The surface this binder covers combines a helix bearing leucine, arginine and tyrosine with a neighbouring loop that runs from glycines into acidic residues. It belongs to a CDI immunity protein domain-containing protein from Gammaproteobacteria, and the sequence shown may be just one domain.

Target sequence: MNERLFEDIDCKNDPLWIAKEFFNSINGPLFIRSITYLVNGIGYGDEYFSCDFPDELDEDEEYFDGVKFRYHDDELVMSKNNFREYIVKACEKFKDLNPDRVREIDKILSDL

Starting design, a minibinder of 83 residues: RKRRFIPIFQKEGPFERVLYNAAKIYREAYEEGEEEALRRAREYLEREGREAGLSERERQDLWEAILQNRERFLSDEFWEALQ

Every structure and outcome here comes from computed predictions of the interface, with no affinity ever measured.

The binder's N-terminal loop lies along target G43 to G45, its first helix faces target L30, R33 and Y37, and its third helix reaches target P29, R101, D46 and E47. Each variant is built on the current lead, initially the starting design, and compared with it. Mutations always refer to the binder.

The variant with I6L, L19K and D61S comes out far behind in the prediction. Binder I6 only grazes target G43 and Y44, and L19 grazes target L30, while D61 forms a salt bridge with target R101. Serine cannot keep that charge pair, and lysine brings charge near a hydrophobic spot. The variant has no reliable placement on the target, so these explanations remain inferences.

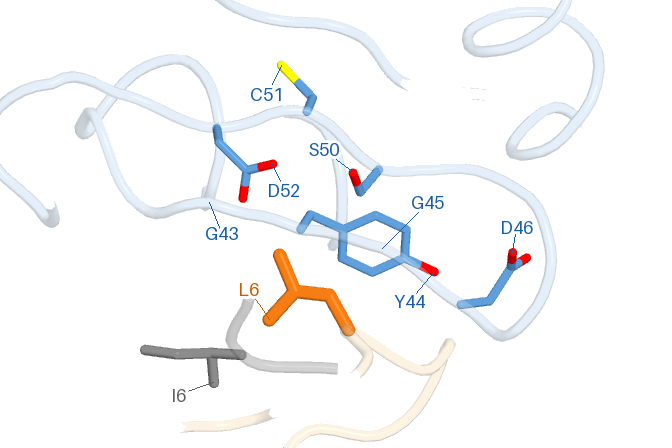
I6L near target G43, Y44 and G45, overlaid on the earlier design's pose, with the old side chain gray, the new one orange and target residues blue. In every panel, a dashed line is a polar contact in that particular model; the text follows the consensus of the predictions, so the two can differ.

Combining R4Q, D61A and A81S has a large negative predicted effect. Binder R4 pairs with target D58 and E61, and binder D61 with target R101, whereas A81 just brushes target E47. Neutralizing both charged side chains may explain why the model finds no convincing complex.

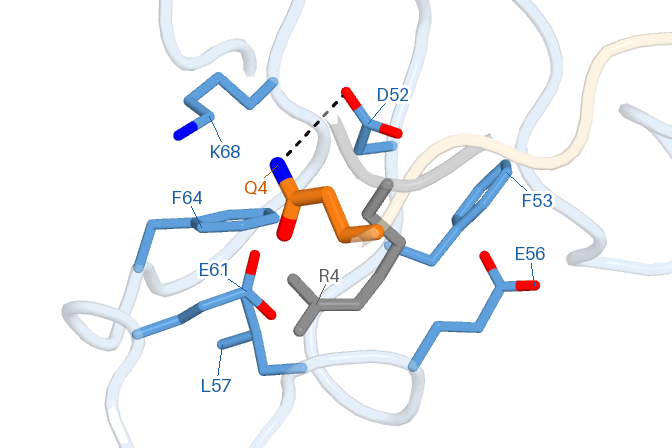
R4Q beside target D52, E56 and E61.

With E16R, L19M and R72K, the design falls far behind in the prediction. Binder E16 makes a salt bridge with target R33 and a hydrogen bond to target Y37, so arginine there would face a positive charge. Lysine keeps the charge that binder R72 offers target D46 and E47, but has less reach. Methionine alters a marginal contact with target L30. No trustworthy arrangement emerges to separate these effects.

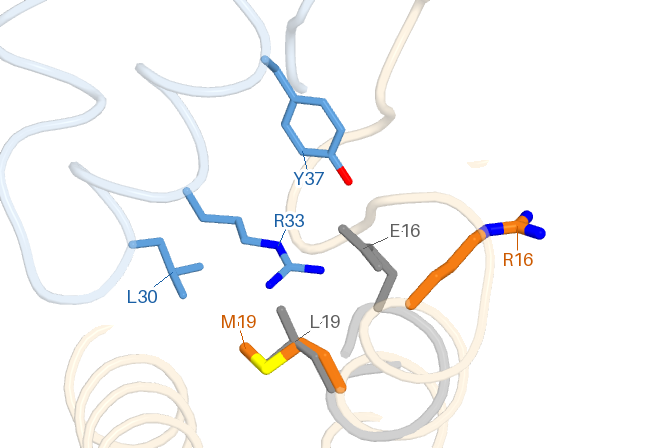
E16R and L19M near target L30, R33 and Y37, overlaid on the earlier design's pose.

For R1T, E64K and F78Q, the predicted effect is strongly negative. Threonine gives up the charge pairing binder R1 with target D73, lysine reverses the charge of a side chain resting on target P29, and glutamine replaces a ring at the fringe of target E47. The binder's position becomes uncertain, and any of these mutations could be responsible.

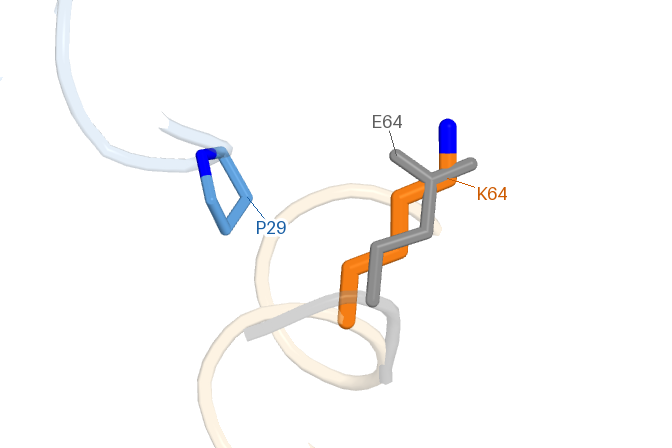
E64K next to target P29.

F15H with D61E comes out behind in the prediction. In the first helix, phenylalanine lies against target L30 and R33, but the more polar histidine keeps only R33. The longer acid at binder position 61 still pairs with target R101, yet also approaches target E104, a possible repulsion. The salt bridge from binder E58 to target R33 disappears too.

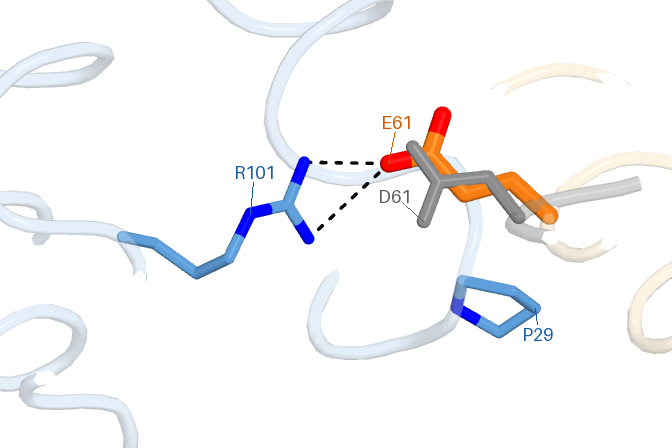
D61E with target P29 and R101.

E16A and D61N together have a large negative predicted effect, leaving no dependable model of the complex. Alanine can neither pair with target R33 nor hydrogen-bond to target Y37. Asparagine preserves the shape of aspartate but lacks its charge toward target R101. These combined polar losses are a plausible cause.

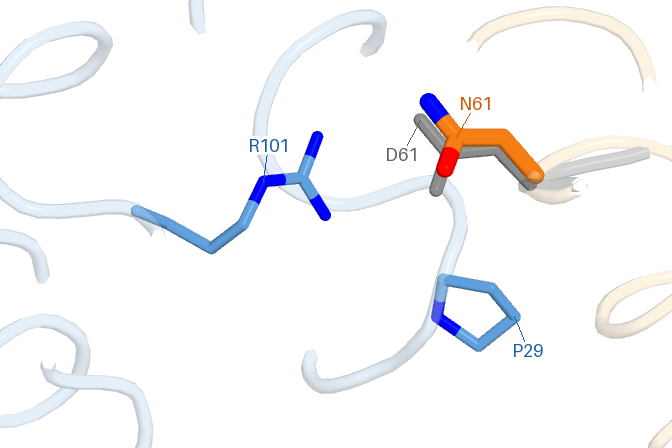
D61N near target P29 and R101, overlaid on the earlier design's pose.

R57Q alone comes out ahead in the prediction and becomes the current lead. In the third helix, the arginine forms a salt bridge with target D100 but also presses against the similarly charged target R101. Glutamine keeps the R101 contact without the charge. Relieving that repulsion seems to outweigh losing both the D100 bridge and the one between binder R4 and target D58.

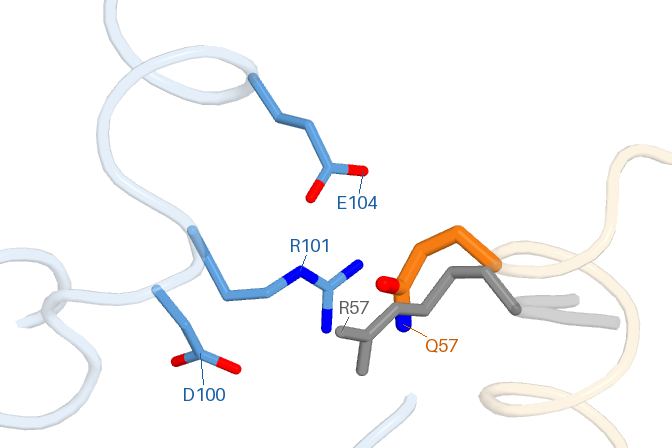
R57Q among target D100, R101 and E104.

I8F comes out about level in the prediction, so isoleucine stays. In the N-terminal loop, it touches target L30, R33 and Y37, whereas phenylalanine touches L30 and Y44. This hydrophobic patch appears to accept either shape, trading some contacts for others.

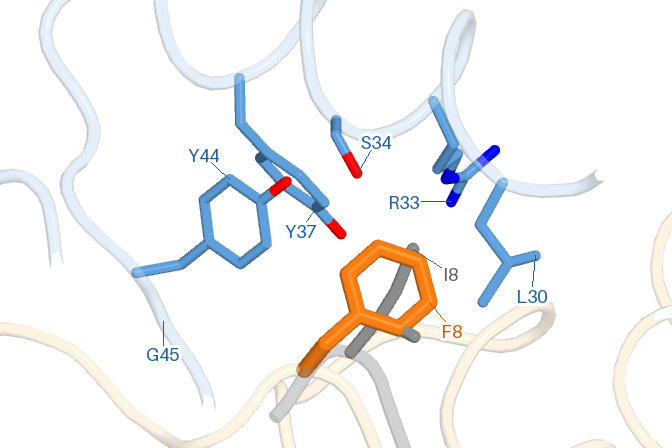
I8F facing target L30, R33, Y37 and Y44.

The predicted effect of A22G with E71Q is positive, and both mutations join the current lead. Neither position, in the first and third helices respectively, touches the target consistently before or after. Elsewhere, binder L19 settles against target L30, E16 loses some packing with target Y37, and R4 nears the positive target R70. A subtle repositioning is possible, but the contacts do not explain the gain.

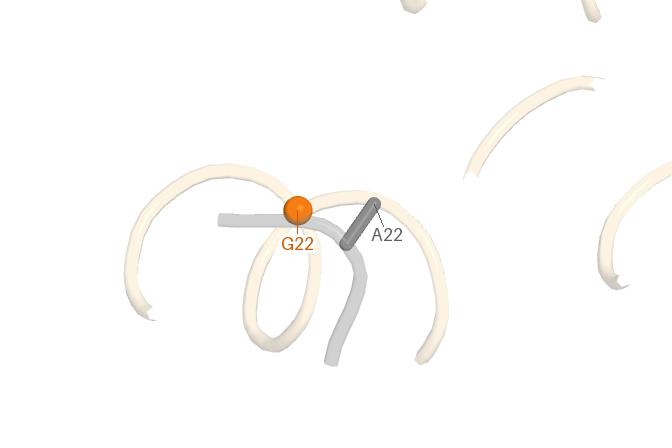
A22G, with no target residue close enough to be drawn.

Pairing P7Q with I8Y puts the design behind in the prediction. Proline only skims target Y44 and G45, and glutamine adds a hydrogen bond to target E47. Tyrosine retains isoleucine's contacts with target R33, Y37 and Y44 but loses L30. Since the tolerated phenylalanine keeps L30, that loss may matter, though the proline replacement could also contribute.

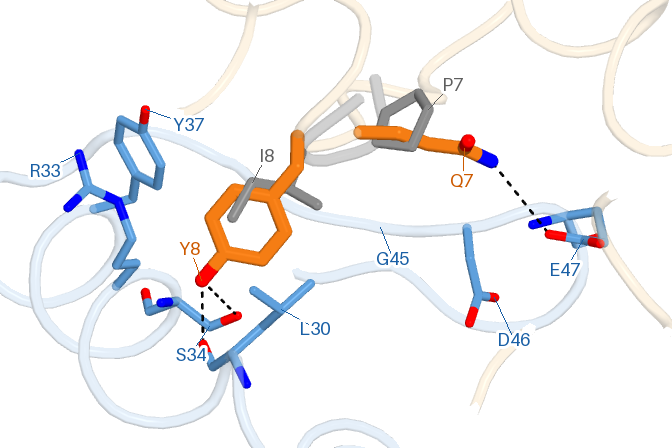
I8Y and P7Q with target L30, R33, Y37 and E47.

F15Y with F78I has a negative predicted effect. Tyrosine still covers target L30 and R33, while isoleucine drops a faint contact with target E47. However, binder L19 leaves target L30, and binder E58 loses its bridge to target R33. That bridge also vanishes in the F15H variant, hinting that a more polar ring here disturbs its neighbours.

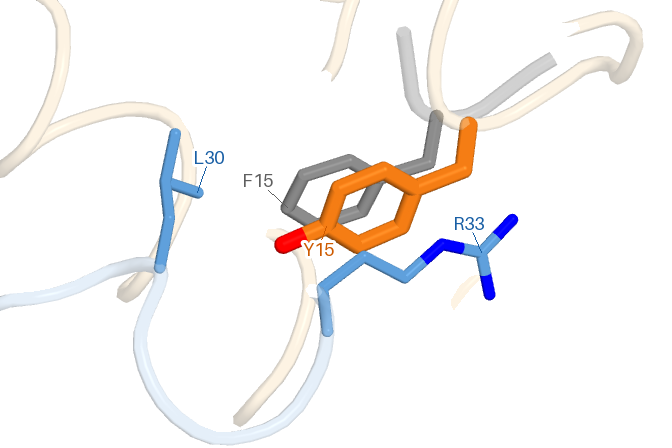
F15Y against target L30 and R33.

On its own, K11L comes out behind in the prediction. This loop lysine rests against target Y37 and hydrogen-bonds to the backbone of target G43. Leucine keeps the nonpolar contact but has no side-chain donor. The lost bond may be the cost, even though binder I6 gains a backbone hydrogen bond with target G45.

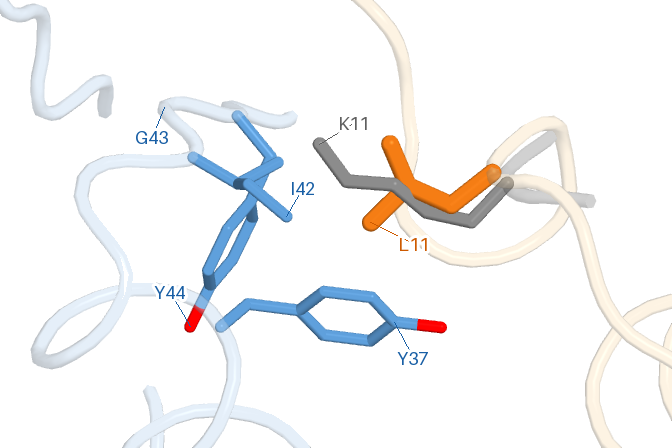
K11L beside target Y37 and G43.

For Q57N and E58R, the predicted effect is large and negative, with no credible binding arrangement. Asparagine shortens the side chain touching target R101. Arginine replaces the acid paired with target R33, turning an attraction into a likely repulsion. That reversal is the more obvious suspect, although it is not tested alone.

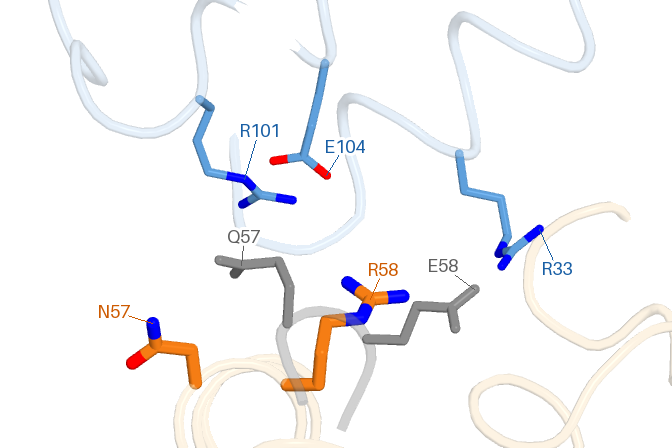
E58R and Q57N near target R33, R101 and E104.

A65L leaves the design far behind in the prediction. The alanine's methyl group, on the third helix, sits directly against target P29 and L30. With leucine, the model cannot place the binder reliably. A larger hydrophobic group might seem to suit these neighbours, but there is probably no room for it.

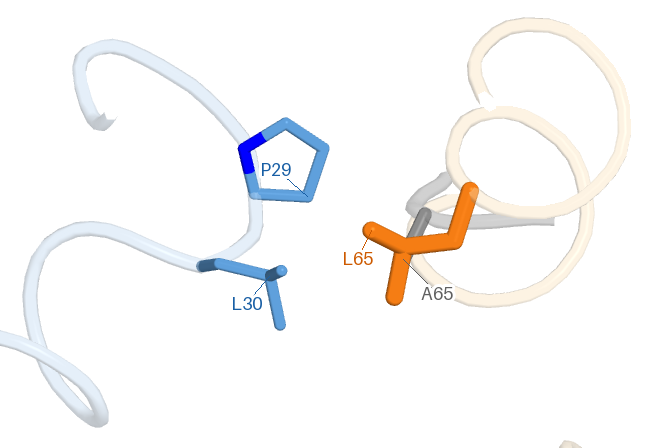
A65L facing target P29 and L30.

The combination of I6V, P7N and E16Q comes out ahead in the prediction, and all three pass into the current lead. Where isoleucine only skims the target loop, valine nestles against target Y37 and Y44 and makes backbone hydrogen bonds with G43 and G45. Asparagine contacts target D46. Glutamine gives up the salt bridge to target R33 but keeps the hydrogen bond to Y37, suggesting that a negative charge is dispensable here.

Binder F5 also reaches target Y44, F9 reaches target L30, and Q68 bonds to the backbone of target N27, while K11 loses its contacts with target Y37 and G43. The loop appears to reseat, perhaps helped by valine's preference for an extended backbone and the removal of a rigid proline. No single mutation can take the credit.

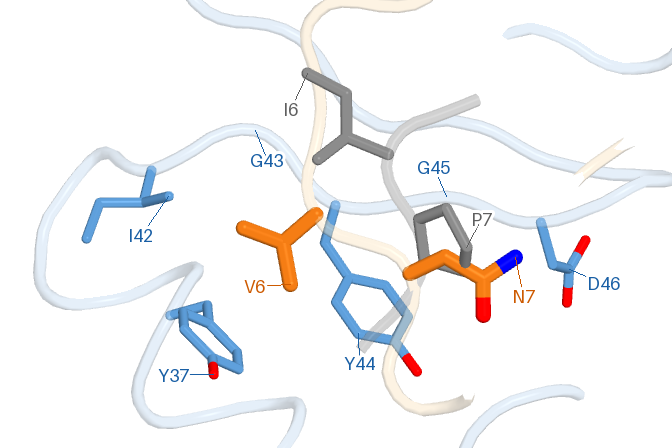
I6V and P7N along target Y37 and G43 to D46.

V6F with R72Y has a strongly negative predicted effect, and no clear docking survives. A bulky ring in place of valine could obstruct the close backbone pairing with target G43 and G45. Tyrosine, meanwhile, cannot replace arginine's salt bridges to target D46 and E47.

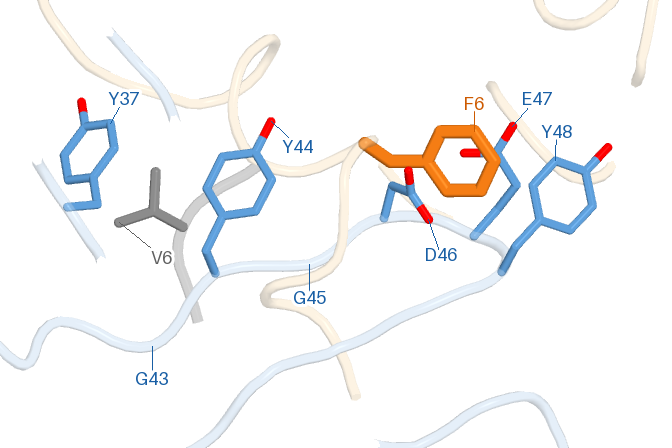
V6F near target Y37, G43, Y44 and G45, overlaid on the earlier design's pose.

E64V and A65F come out far behind in the prediction. Valine still touches target P29, and phenylalanine touches both P29 and L30, but the whole binder shifts. Binder F5 leaves target Y44 and S50, and V6 leaves target Y37, though other contacts form. As with leucine, bulk at binder position 65 seems to prevent the original close fit.

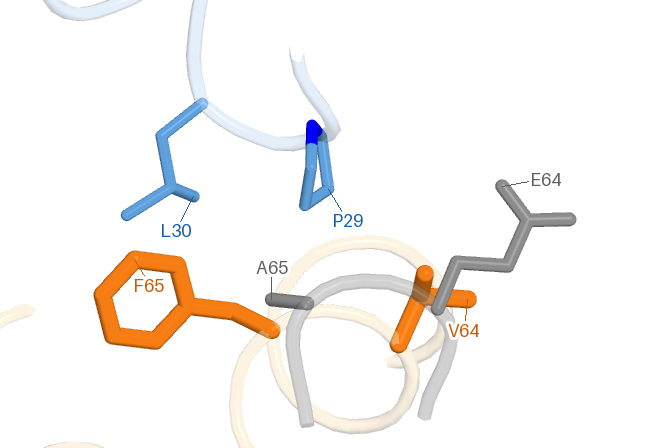
A65F and E64V against target P29 and L30.

The predicted effect of D61F with E64K is also large and negative. Phenylalanine removes the acid that pairs with target R101, and lysine brings positive charge beside target P29. The model offers no reliable complex. Every variant replacing either residue falls behind, although each carries other mutations as well.

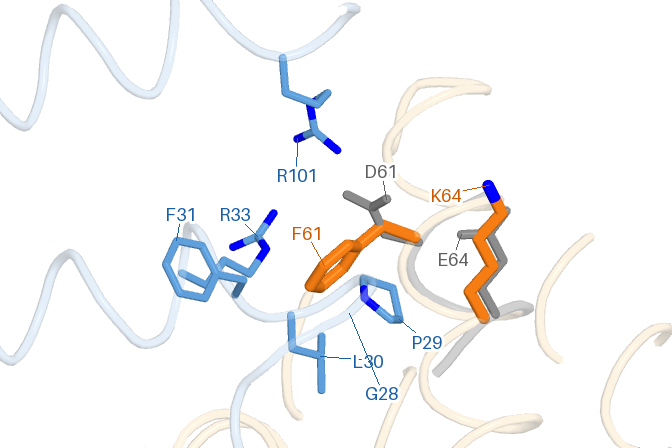
D61F and E64K near target P29, L30 and R101, overlaid on the earlier design's pose.

R72F by itself comes out far behind in the prediction. The arginine pairs with target D46 and E47, and with an uncharged ring there the binder has no well-defined placement. This isolates the importance of the position. The lysine and tyrosine variants also fare poorly, consistent with a need for arginine's charge and reach together.

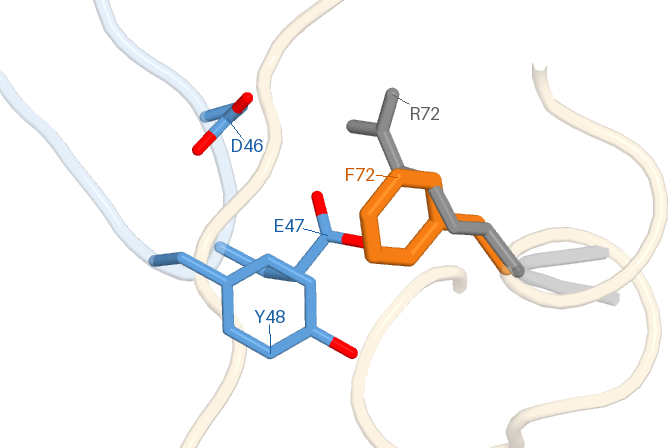
R72F near target D46, E47 and Y48, overlaid on the earlier design's pose.

The best design overall carries I6V, P7N, E16Q, A22G, R57Q and E71Q. It comes out far ahead of the starting design in the prediction, and its interface is modelled with confidence.

Final sequence: RKRRFVNIFQKEGPFQRVLYNGAKIYREAYEEGEEEALRRAREYLEREGREAGLSEQERQDLWEAILQNRQRFLSDEFWEALQ

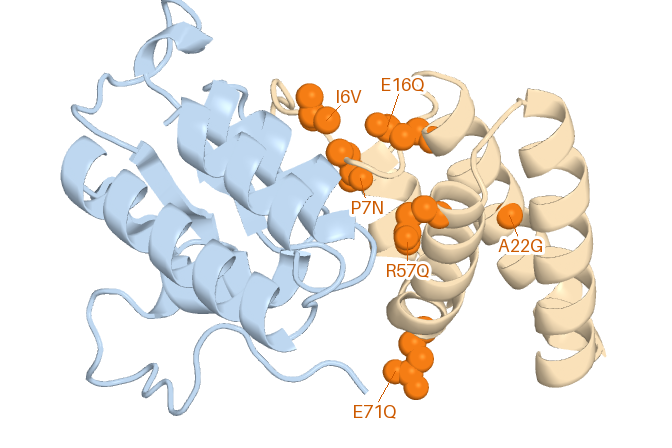
The whole final complex, with the target pale blue, the binder pale orange and side chains that differ from the start as orange spheres.

Against this target, the predictions favor hydrophobic cover for its L30, Y37 and Y44, supplied by binder F5, V6, I8, F9, F15 and L19. They favor a compact residue at binder position 6, with its backbone paired to target G43 and G45, and a small alanine at 65, close to target P29 and L30.

Around this core, the favored design matches charges: binder R72 to target D46 and E47, R4 to target D52 and E61, E58 to target R33, and D61 to target R101. Neutral glutamine suits binder position 57, beside target R101, and serves at 16 as a hydrogen-bond partner for target Y37. The predictions argue most directly against bulk at binder position 65, replacing R72, and positive charge crowding target R101. More tentatively, they discourage polar rings at binder positions 8 and 15, lysine at 64, and positive side chains facing target R33.